Q: A tyrosine stands out among the serines and aliphatic residues of this site on the TSP type-1 domain of mouse thrombospondin type-1 domain-containing protein 7B. The binder is an antibody Fv.

Target: DCKLSDWSSWGSCSSSCGIGVRIRSKWLKEKPYSGGRPCPKLDLKNQVHEAVPCYSECDQYSWVVEHWSPCKINNELRSPRCGRGTQSRRIRCVSTADREGGAVNRSLCNQDDAPQETQACSLLCP

Starting design: VH: EVQLVQSGAEVKKPGASVKVSCKASGYTFTIHFIHWVRQAPGQGLEWIGYIVPLNGVATYRRKFQGRVTMTADTSTSTVYMELSSLRSEDTAVYYCARNQYGGNQLPYWGQGTLVTVSS VL: DVQVTQSPSSLSASVGDRVTITCRSSQSLLSRKGINRLSWYLHKPGKAPQLLIYEASNLASGVPDRFSGSGSGTDFTLTISSLQPEDFATYYCQQSFSQRLTFGQGTKVEIK

A model of the two together, with the target as the first chain:
């Protein structure tokens, strides 16, 4: 009789974005002798496949910004802390598919869209 | 051996529809996608969309939404692409192509179908 | 939609030349798993396109090793180390990062 393996585990979704399929396979272990029960239809690698639909959330990466720092005055302290200065913030790249995860590699976000990490600021002088 | 065989060339008038077939063989039809790509004379390759034959769901390039319909017949292992409201700029060679499992690179292509739209 | 732009649009070269074609994407094509979703194709008039490189740097089956791909993120390069007579064709990059694929505008490689 034809003897087949157990089913493999289900593979991952064939699509990295949107609708796809997952497959599992089993393969021929022993050919039937003359008079044994025949094999089901096998592919060219002597395998049988099963397929189910699946969905993969598209990879999307976006910049997120943190709060601006307090304004840091540029000049030395010759008068009350006021005048022109600079403030900074951290930016990080995150995956929308894993929003509970931490930052991902910054190269995954569009560099042309990176938010400013520093900007000019001022504090009013009396 | 994976093969994609397309229907023959078509000549159409503006406003008509065309339906191109792509018959697949040499692989398990339902576990891969079929993409459609065209090339107009003097132009580059233009992706039209793809269909998942397992459940008949298709995704189209936005500019073709509303004019293109893709269907699959699993009993004949054939995909169809129908483009309606044809214009002269739809004159092109239309290709079907099969994805690599796990990705959307396209290692297998049909021979192409010339569709000519003229008055 | 993710756009990819090739440079140059055309070039003239002789058999034996080293040829370099670049492809730039409007956003990173590097997936969370570290895979660059970019492919290169060769296309000759009257023939179907032929896959050359997938995942930025992997040589497709049956493609000669004079072809190579490099780059990551937004900038990618196809290199032909020593151009052969059969390599005169139009070359396309193609992103598959998003659900909707896009091709570059093409680079025509002509005999000098």
């Amino acid at each position: 009789d034809c003897k087949l393996s157990d089913w493999s585990s289900w593979g991952s979704c064939s699509s990295s974005c949107g609708i796809g399929v997952r497959i599992r396979s089993k393969w021929l272990k022993e050919k039937p002798y003359s008079g044994g029960r025949p094999c089901p239809k096998l592919d060219l690698k002597n395998q049988v496949h099963e397929a189910v639909p699946c969905y993969s959330e598209c990879d999307q990466y976006s910049w997120v910004v943190e709060h601006w720092s307090p304004c840091k005055i540029n000049n030395e302290l010759r008068s009350p802390r006021c005048g022109r200065g600079t403030q900074s913030r951290r930016i990080r790249c995150v995956s929308t598919a894993d929003r509970e995860g931490g930052a991902v590699n910054r190269s995954l976000c569009n560099q042309d869209d990176a938010p400013q990490e520093t900007q000019a600021c001022s504090l009013l002088c009396p | 051996e994976v093969q994609l065989v397309q229907s023959g060339a078509e000549v159409k008038k503006p406003g008509a529809s065309v339906k191109v077939s792509c018959k697949a063989s040499g692989y398990t039809f339902t576990i891969h996608f079929i993409h459609w790509v065209r090339q107009a004379p003097g132009q580059g390759l233009e992706w039209i969309g793809y269909i998942v034959p397992l459940n008949g769901v298709a995704t189209y390039r936005r500019k073709f939404q509303g004019r293109v319909t893709m269907t699959a017949d699993t009993s004949t292992s054939t995909v169809y692409m129908e483009l309606s409201s044809l214009r002269s700029e739809d004159t092109a060679v239309y290709y079907c192509a099969r994805n690599q499992y796990g990705g959307n690179q396209l290692p297998y292509w049909g021979q192409g179908t010339l569709v000519t739209v003229s008055s | 939609d993710v756009q990819v732009t090739q440079s140059p649009s055309s070039l003239s070269a002789s058999v034996g030349d080293r040829v370099t074609i670049t492809c730039r994407s409007s956003q990173s094509l590097l997936s969370r798993k570290g895979i660059n979703r970019l492919s290169w194709y060769l296309h000759k008039p009257g023939k179907a396109p032929q896959l050359l490189i997938y995942e930025a740097s992997n040589l497709a089956s049956g493609v000669p090793d004079r072809f190579s791909g490099s780059g990551s993120g937004t900038d990618f390069t196809l290199t032909i180390s020593s151009l052969q007579p059969e390599d005169f064709a139009t070359y396309y990059c193609q992103q598959s990062f998003s659900q909707r694929l896009t091709f570059g505008q093409g680079t025509k490689v002509e005999i000098k």

How should I read the substitutions?

A: All structures and binding effects here are computed, not measured. HC and LC mark the binder's heavy and light chains, and numbering is sequential along each chain. Each step is compared with the baseline, the best design so far.

Q: Does HC Y101→S + LC L30→V + LC S96→N reduce affinity?

A: Yes, predicted affinity falls, so the baseline stays. HC Y101 lies against target S14 and I23 and hydrogen-bonds to the target backbone at S12, V21 and I23. LC L30 meets target L108, while LC S96 grazes target S16. Shrinking the first two plausibly costs packing, but the variant cannot be placed reliably.

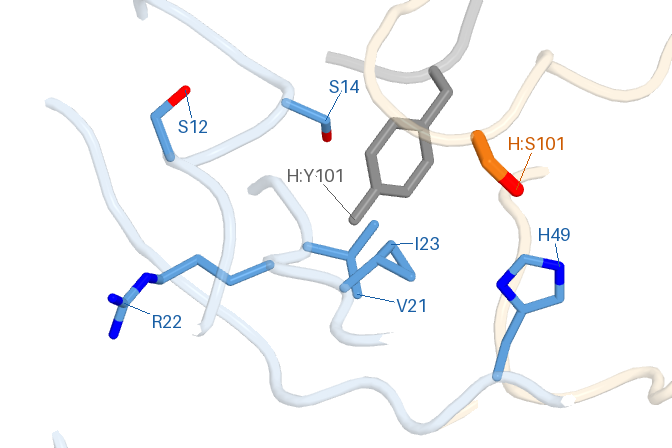
HC Y101→S, with the old side chain gray, the new one orange, and target residues including S14, V21 and I23 blue. Each close-up shows one of several predicted models, with close polar atoms joined by dashes; the text counts only contacts that most of the models share.

Q: True or false: HC G103→Y + LC R32→F + LC Q99→V binds about as well as the baseline?

A: False; it is predicted to bind worse and is dropped. HC G103 skims target S14, LC R32 rests on target Y61, and LC Q99 brushes target C17 to I19. Tyrosine might crowd the glycine's position, but without a dependable structure the cause stays open.

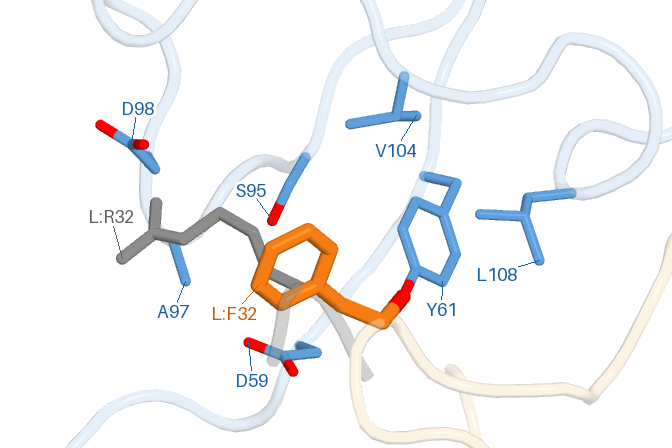
LC R32→F beside target D59, Y61 and D98.

Q: Which way does binding move with HC Y101→W + LC F97→Y + LC Q99→I?

A: Downward in the prediction, so none is kept. HC 101 loses its hydroxyl, the LC 97 ring that meets target D59 and Y61 acquires one, and LC 99 turns nonpolar. The new contacts are too uncertain to assign blame.

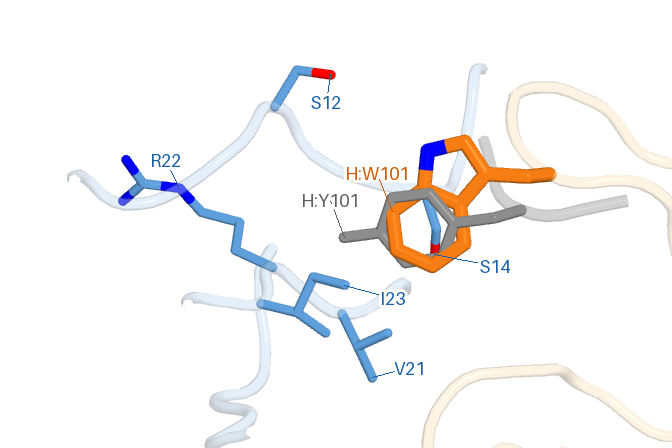
HC Y101→W beside target S14, V21 and I23.

Q: How is binding affected by HC A58→T?

A: It isn't, really, as modelled, and the baseline holds. The CDR-H2 alanine has no consistent target contact to lose, and the threonine's placement is unresolved.

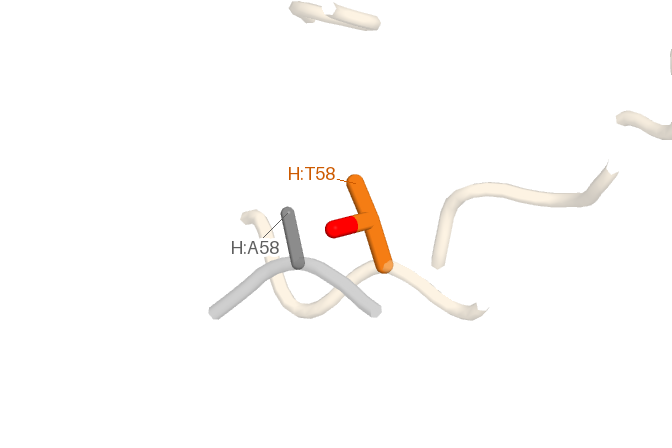
HC A58→T, with no target residue near enough to draw.

Q: Would LC Q99→V make the complex more or less stable?

A: About equally stable, by prediction, so glutamine stays. Both residues only graze target C17, G18 and C58 from CDR-L3. Elsewhere, LC R37 gains a hydrogen bond to target S16, while HC Y101 loses those to target S12 and V21.

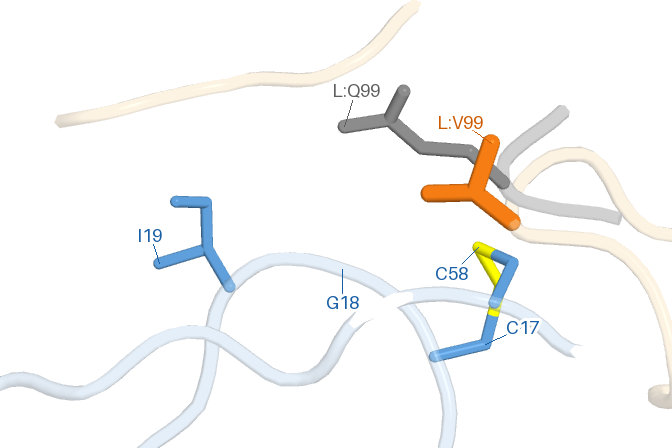
LC Q99→V beside target C17, G18, I19 and C58.

Q: Does LC S28→Y reduce affinity?

A: No, computed affinity is about unchanged, and serine stays. The CDR-L1 tyrosine keeps contact with target L108 and adds packing and a backbone hydrogen bond at target S107. LC R32 gains a salt bridge to target D98, while HC Y101 loses its bond to target V21. Added contacts need not bring a net gain.

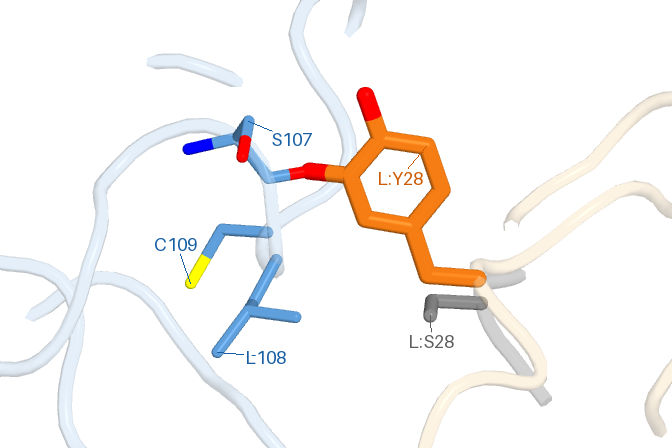
LC S28→Y beside target S107, L108 and C109.

Q: True or false: HC F33→N + HC A58→T + LC S96→Y binds about as well as the baseline?

A: False; it is predicted to bind better and becomes the baseline. In CDR-H1, HC F33 lay against target S15 and G20, whereas asparagine hydrogen-bonds to that serine. HC T58 and LC Y96 only brush the target, and HC Y50 now meets target I19. A small amide may suit the serine loop better than a phenyl ring, though this step does not isolate it.

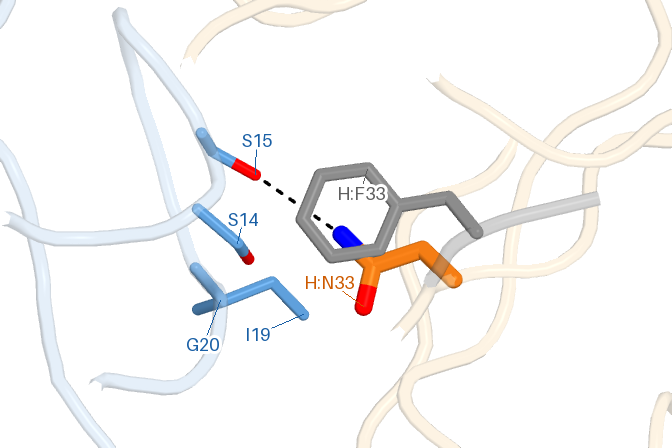
HC F33→N beside target S14, S15, I19 and G20.

Q: Which way does binding move with LC Y96→S?

A: Neither way, as predicted, and tyrosine remains. Either side chain merely skims target S16, suggesting that the preceding gain comes from the HC substitutions.

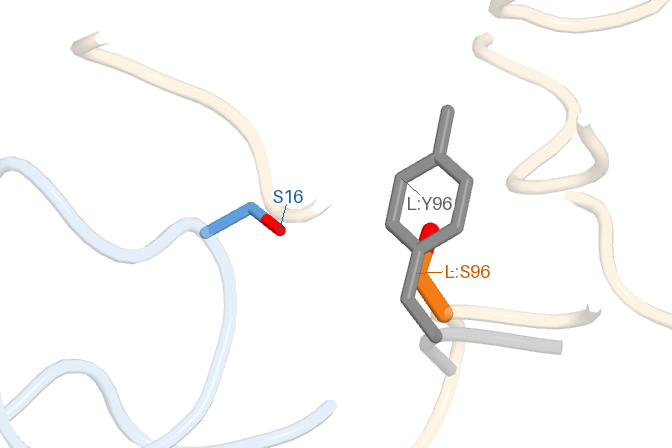
LC Y96→S beside target S16.

Q: How is binding affected by HC V52→L + HC N99→Q + HC Y101→W?

A: Positively, in the model, and all three carry forward. HC L52 keeps target I19 and trades target G20 for V21. In CDR-H3, the longer HC Q99 reaches a hydrogen bond with target S15. HC W101 gives up tyrosine's bonds to the backbone but covers target S14, V21 and I23. HC N33 and HC N104 also gain bonds to the target backbone. Larger nonpolar groups on the strand and amides on the loop seem complementary, but tryptophan also appeared in a losing combination, so it earns no separate credit.

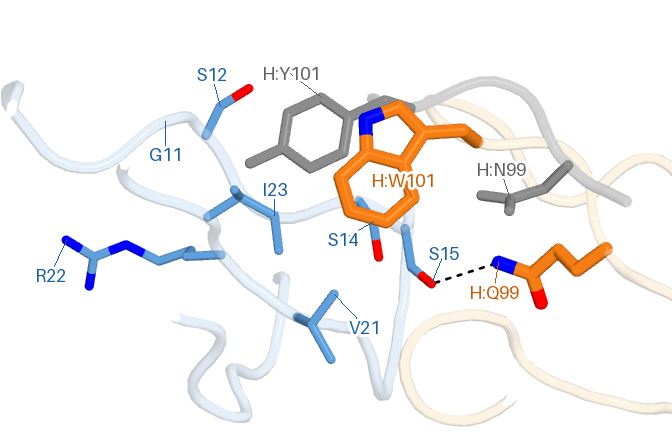
HC Y101→W + HC N99→Q beside target S14, S15, V21 and I23.

Q: Would HC Q99→N + HC N104→M + LC F97→W make the complex more or less stable?

A: Far less stable, by prediction, so it is discarded. The shorter HC N99 no longer holds target S15, and HC N33 loses its bond there too. Methionine cannot reproduce HC N104's hydrogen bonds to target S16 and C17. LC W97 keeps target Y61 but leaves D59. Dismantling the polar network is a likely cause.

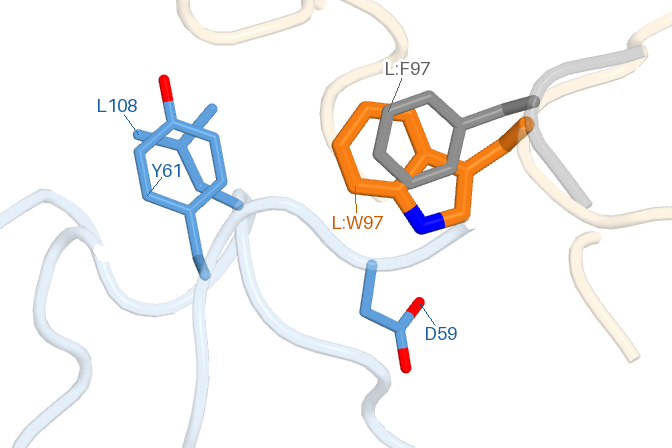
LC F97→W near target D59, Y61 and L108, with the old binder laid onto the new pose.

Q: Does LC L30→F + LC Y96→N + LC F97→Q reduce affinity?

A: No, predicted affinity stays about level, and the baseline stands. LC 30 exchanges target Y61 and L108 for D113, LC N96 remains marginal, and LC Q97 replaces ring packing with a hydrogen bond to target D59. HC N33's bond to target S15 disappears, but HC G103 gains a backbone bond to target S14. Gains and losses may cancel.

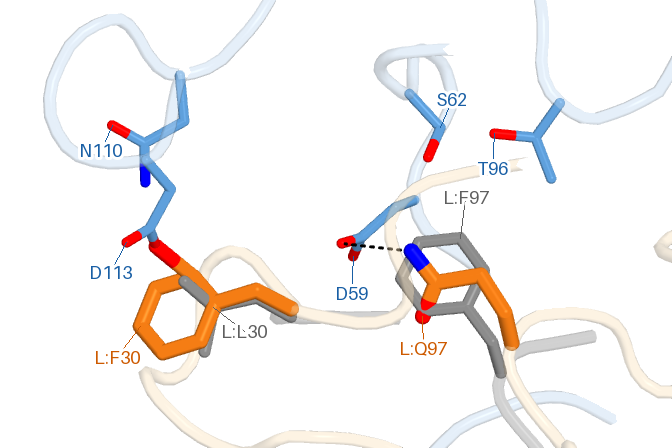
LC F97→Q + LC L30→F near target D59 and D113, with the old binder laid onto the new pose.

Q: True or false: LC R32→Y binds about as well as the baseline?

A: False; modelled binding improves, making this the baseline. The CDR-L1 arginine formed salt bridges with target D59 and D98. Tyrosine forfeits them, retains contact with target D59, Y61 and S95, and extends onto A97, D98 and V104. This gain belongs to one substitution. Broad ring packing apparently outweighs charge pairing, perhaps because water competes for exposed charges.

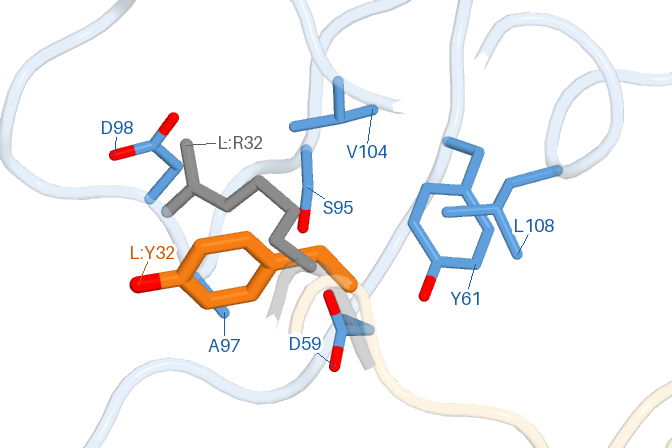
LC R32→Y among target D59, Y61, S95, A97, D98 and V104.

Q: Which way does binding move with HC W101→Y + LC Y32→R + LC Q99→E?

A: Probably downward, though the prediction is uncertain, and the baseline is retained. HC Y101 covers the same residues as tryptophan, and LC E99 preserves glutamine's hydrogen bond to target Y55 while losing C17. LC R32 pairs with target E57 and D59, abandoning the patch around Y61. That shift is a plausible cause, given the previous step.

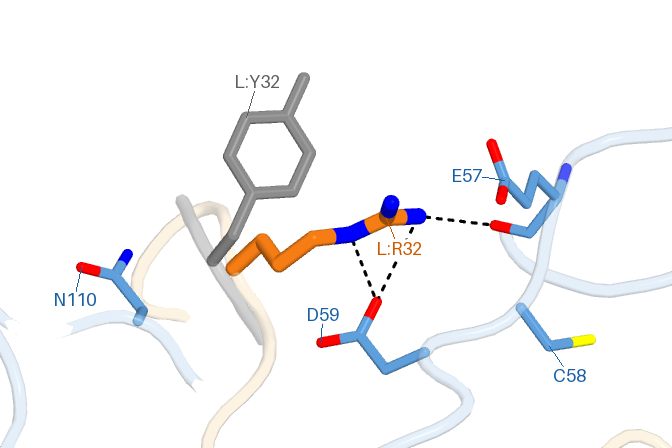
LC Y32→R near target E57, C58 and D59, with the old binder laid onto the new pose.

Q: How is binding affected by HC Y50→V?

A: Negatively, as computed, so tyrosine stays. From CDR-H2 it presses against target I19 and hydrogen-bonds to its backbone. Valine hardly reaches that residue, and HC L52 loses it too. The position seems to need tyrosine's reach, its hydroxyl, or both.

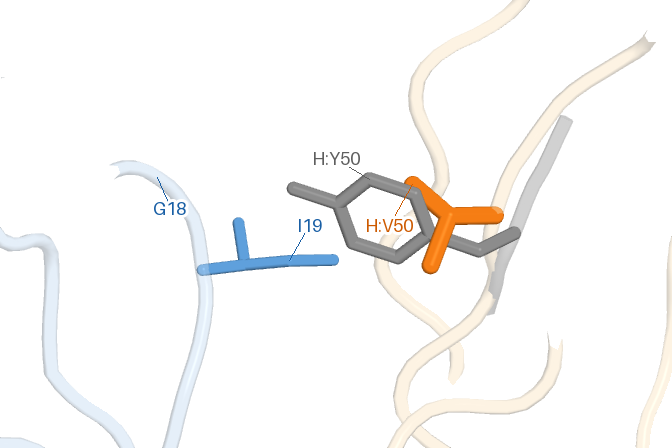
HC Y50→V beside target G18 and I19.

Q: Would HC I31→V + HC N33→M + HC L52→I make the complex more or less stable?

A: Much less stable in the prediction, and none is adopted. HC I31 and HC L52 together cover target I19, V21 and I23, while HC N33 bonds to target S15 and the I19 backbone. Losing that amide while reshaping the aliphatic residues could spoil both kinds of contact, but no trustworthy structure confirms it.

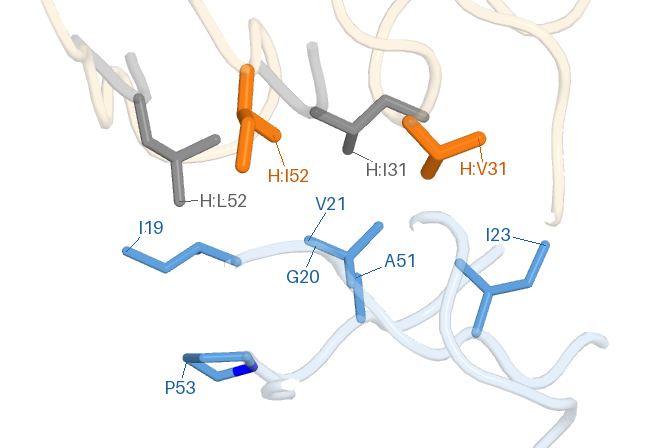
HC L52→I + HC I31→V beside target I19, V21 and I23.

Q: Does HC I31→S + HC N104→L + LC F97→N reduce affinity?

A: Yes, predicted affinity drops sharply, and the baseline is unchanged. HC S31 largely lets go of target V21 and I23. HC L104 touches target C17 but lacks asparagine's hydrogen bonds. LC N97 loses target Y61 and only brushes C58 and D59. The damage may be shared among all three regions.

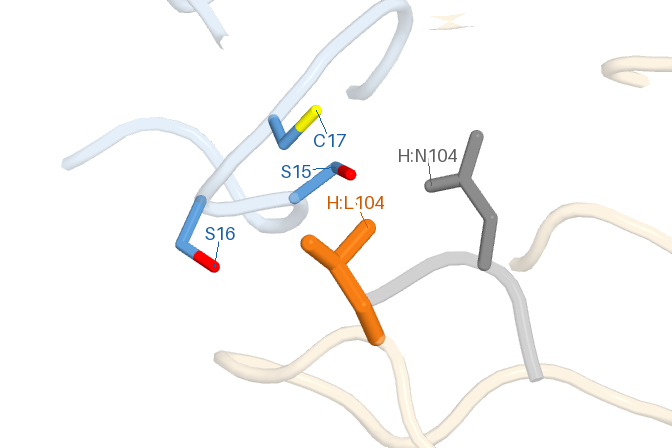
HC N104→L beside target S15, S16 and C17.

Q: Which design is best overall?

A: The one carrying HC F33→N + HC V52→L + HC A58→T + HC N99→Q + HC Y101→W + LC R32→Y + LC S96→Y. It is predicted to bind far better than the start, with moderate confidence in its interface.

Final design: VH: EVQLVQSGAEVKKPGASVKVSCKASGYTFTIHNIHWVRQAPGQGLEWIGYILPLNGVTTYRRKFQGRVTMTADTSTSTVYMELSSLRSEDTAVYYCARQQWGGNQLPYWGQGTLVTVSS VL: DVQVTQSPSSLSASVGDRVTITCRSSQSLLSYKGINRLSWYLHKPGKAPQLLIYEASNLASGVPDRFSGSGSGTDFTLTISSLQPEDFATYYCQQYFSQRLTFGQGTKVEIK

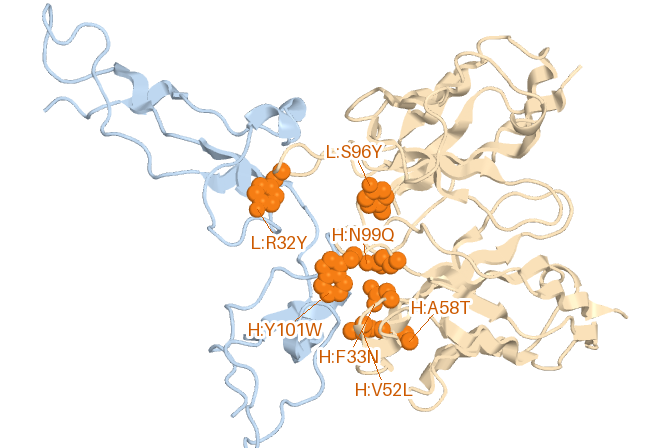
The whole final complex, with the target pale blue, the binder pale orange, and side chains that differ from the start as orange spheres.

Q: What does this target want from a binder?

A: Against the target's S15 to C17 loop, the predictions favor hydrogen-bonding amides: HC N33, HC Q99 and HC N104. Over target I19, V21 and I23, they favor sizeable aliphatic and aromatic groups: HC I31, HC Y50, HC L52 and, in this company, HC W101. Around target Y61, they favor tyrosine over arginine at LC 32, despite the nearby aspartates. LC 96 looks tolerant, and LC L30 and LC F97 can be replaced in at least one combination.

They disfavor shrinking HC Y50 to valine. Nonpolar replacements for HC N33 or HC N104 also look risky: each of the largest predicted losses includes one, although always alongside other substitutions.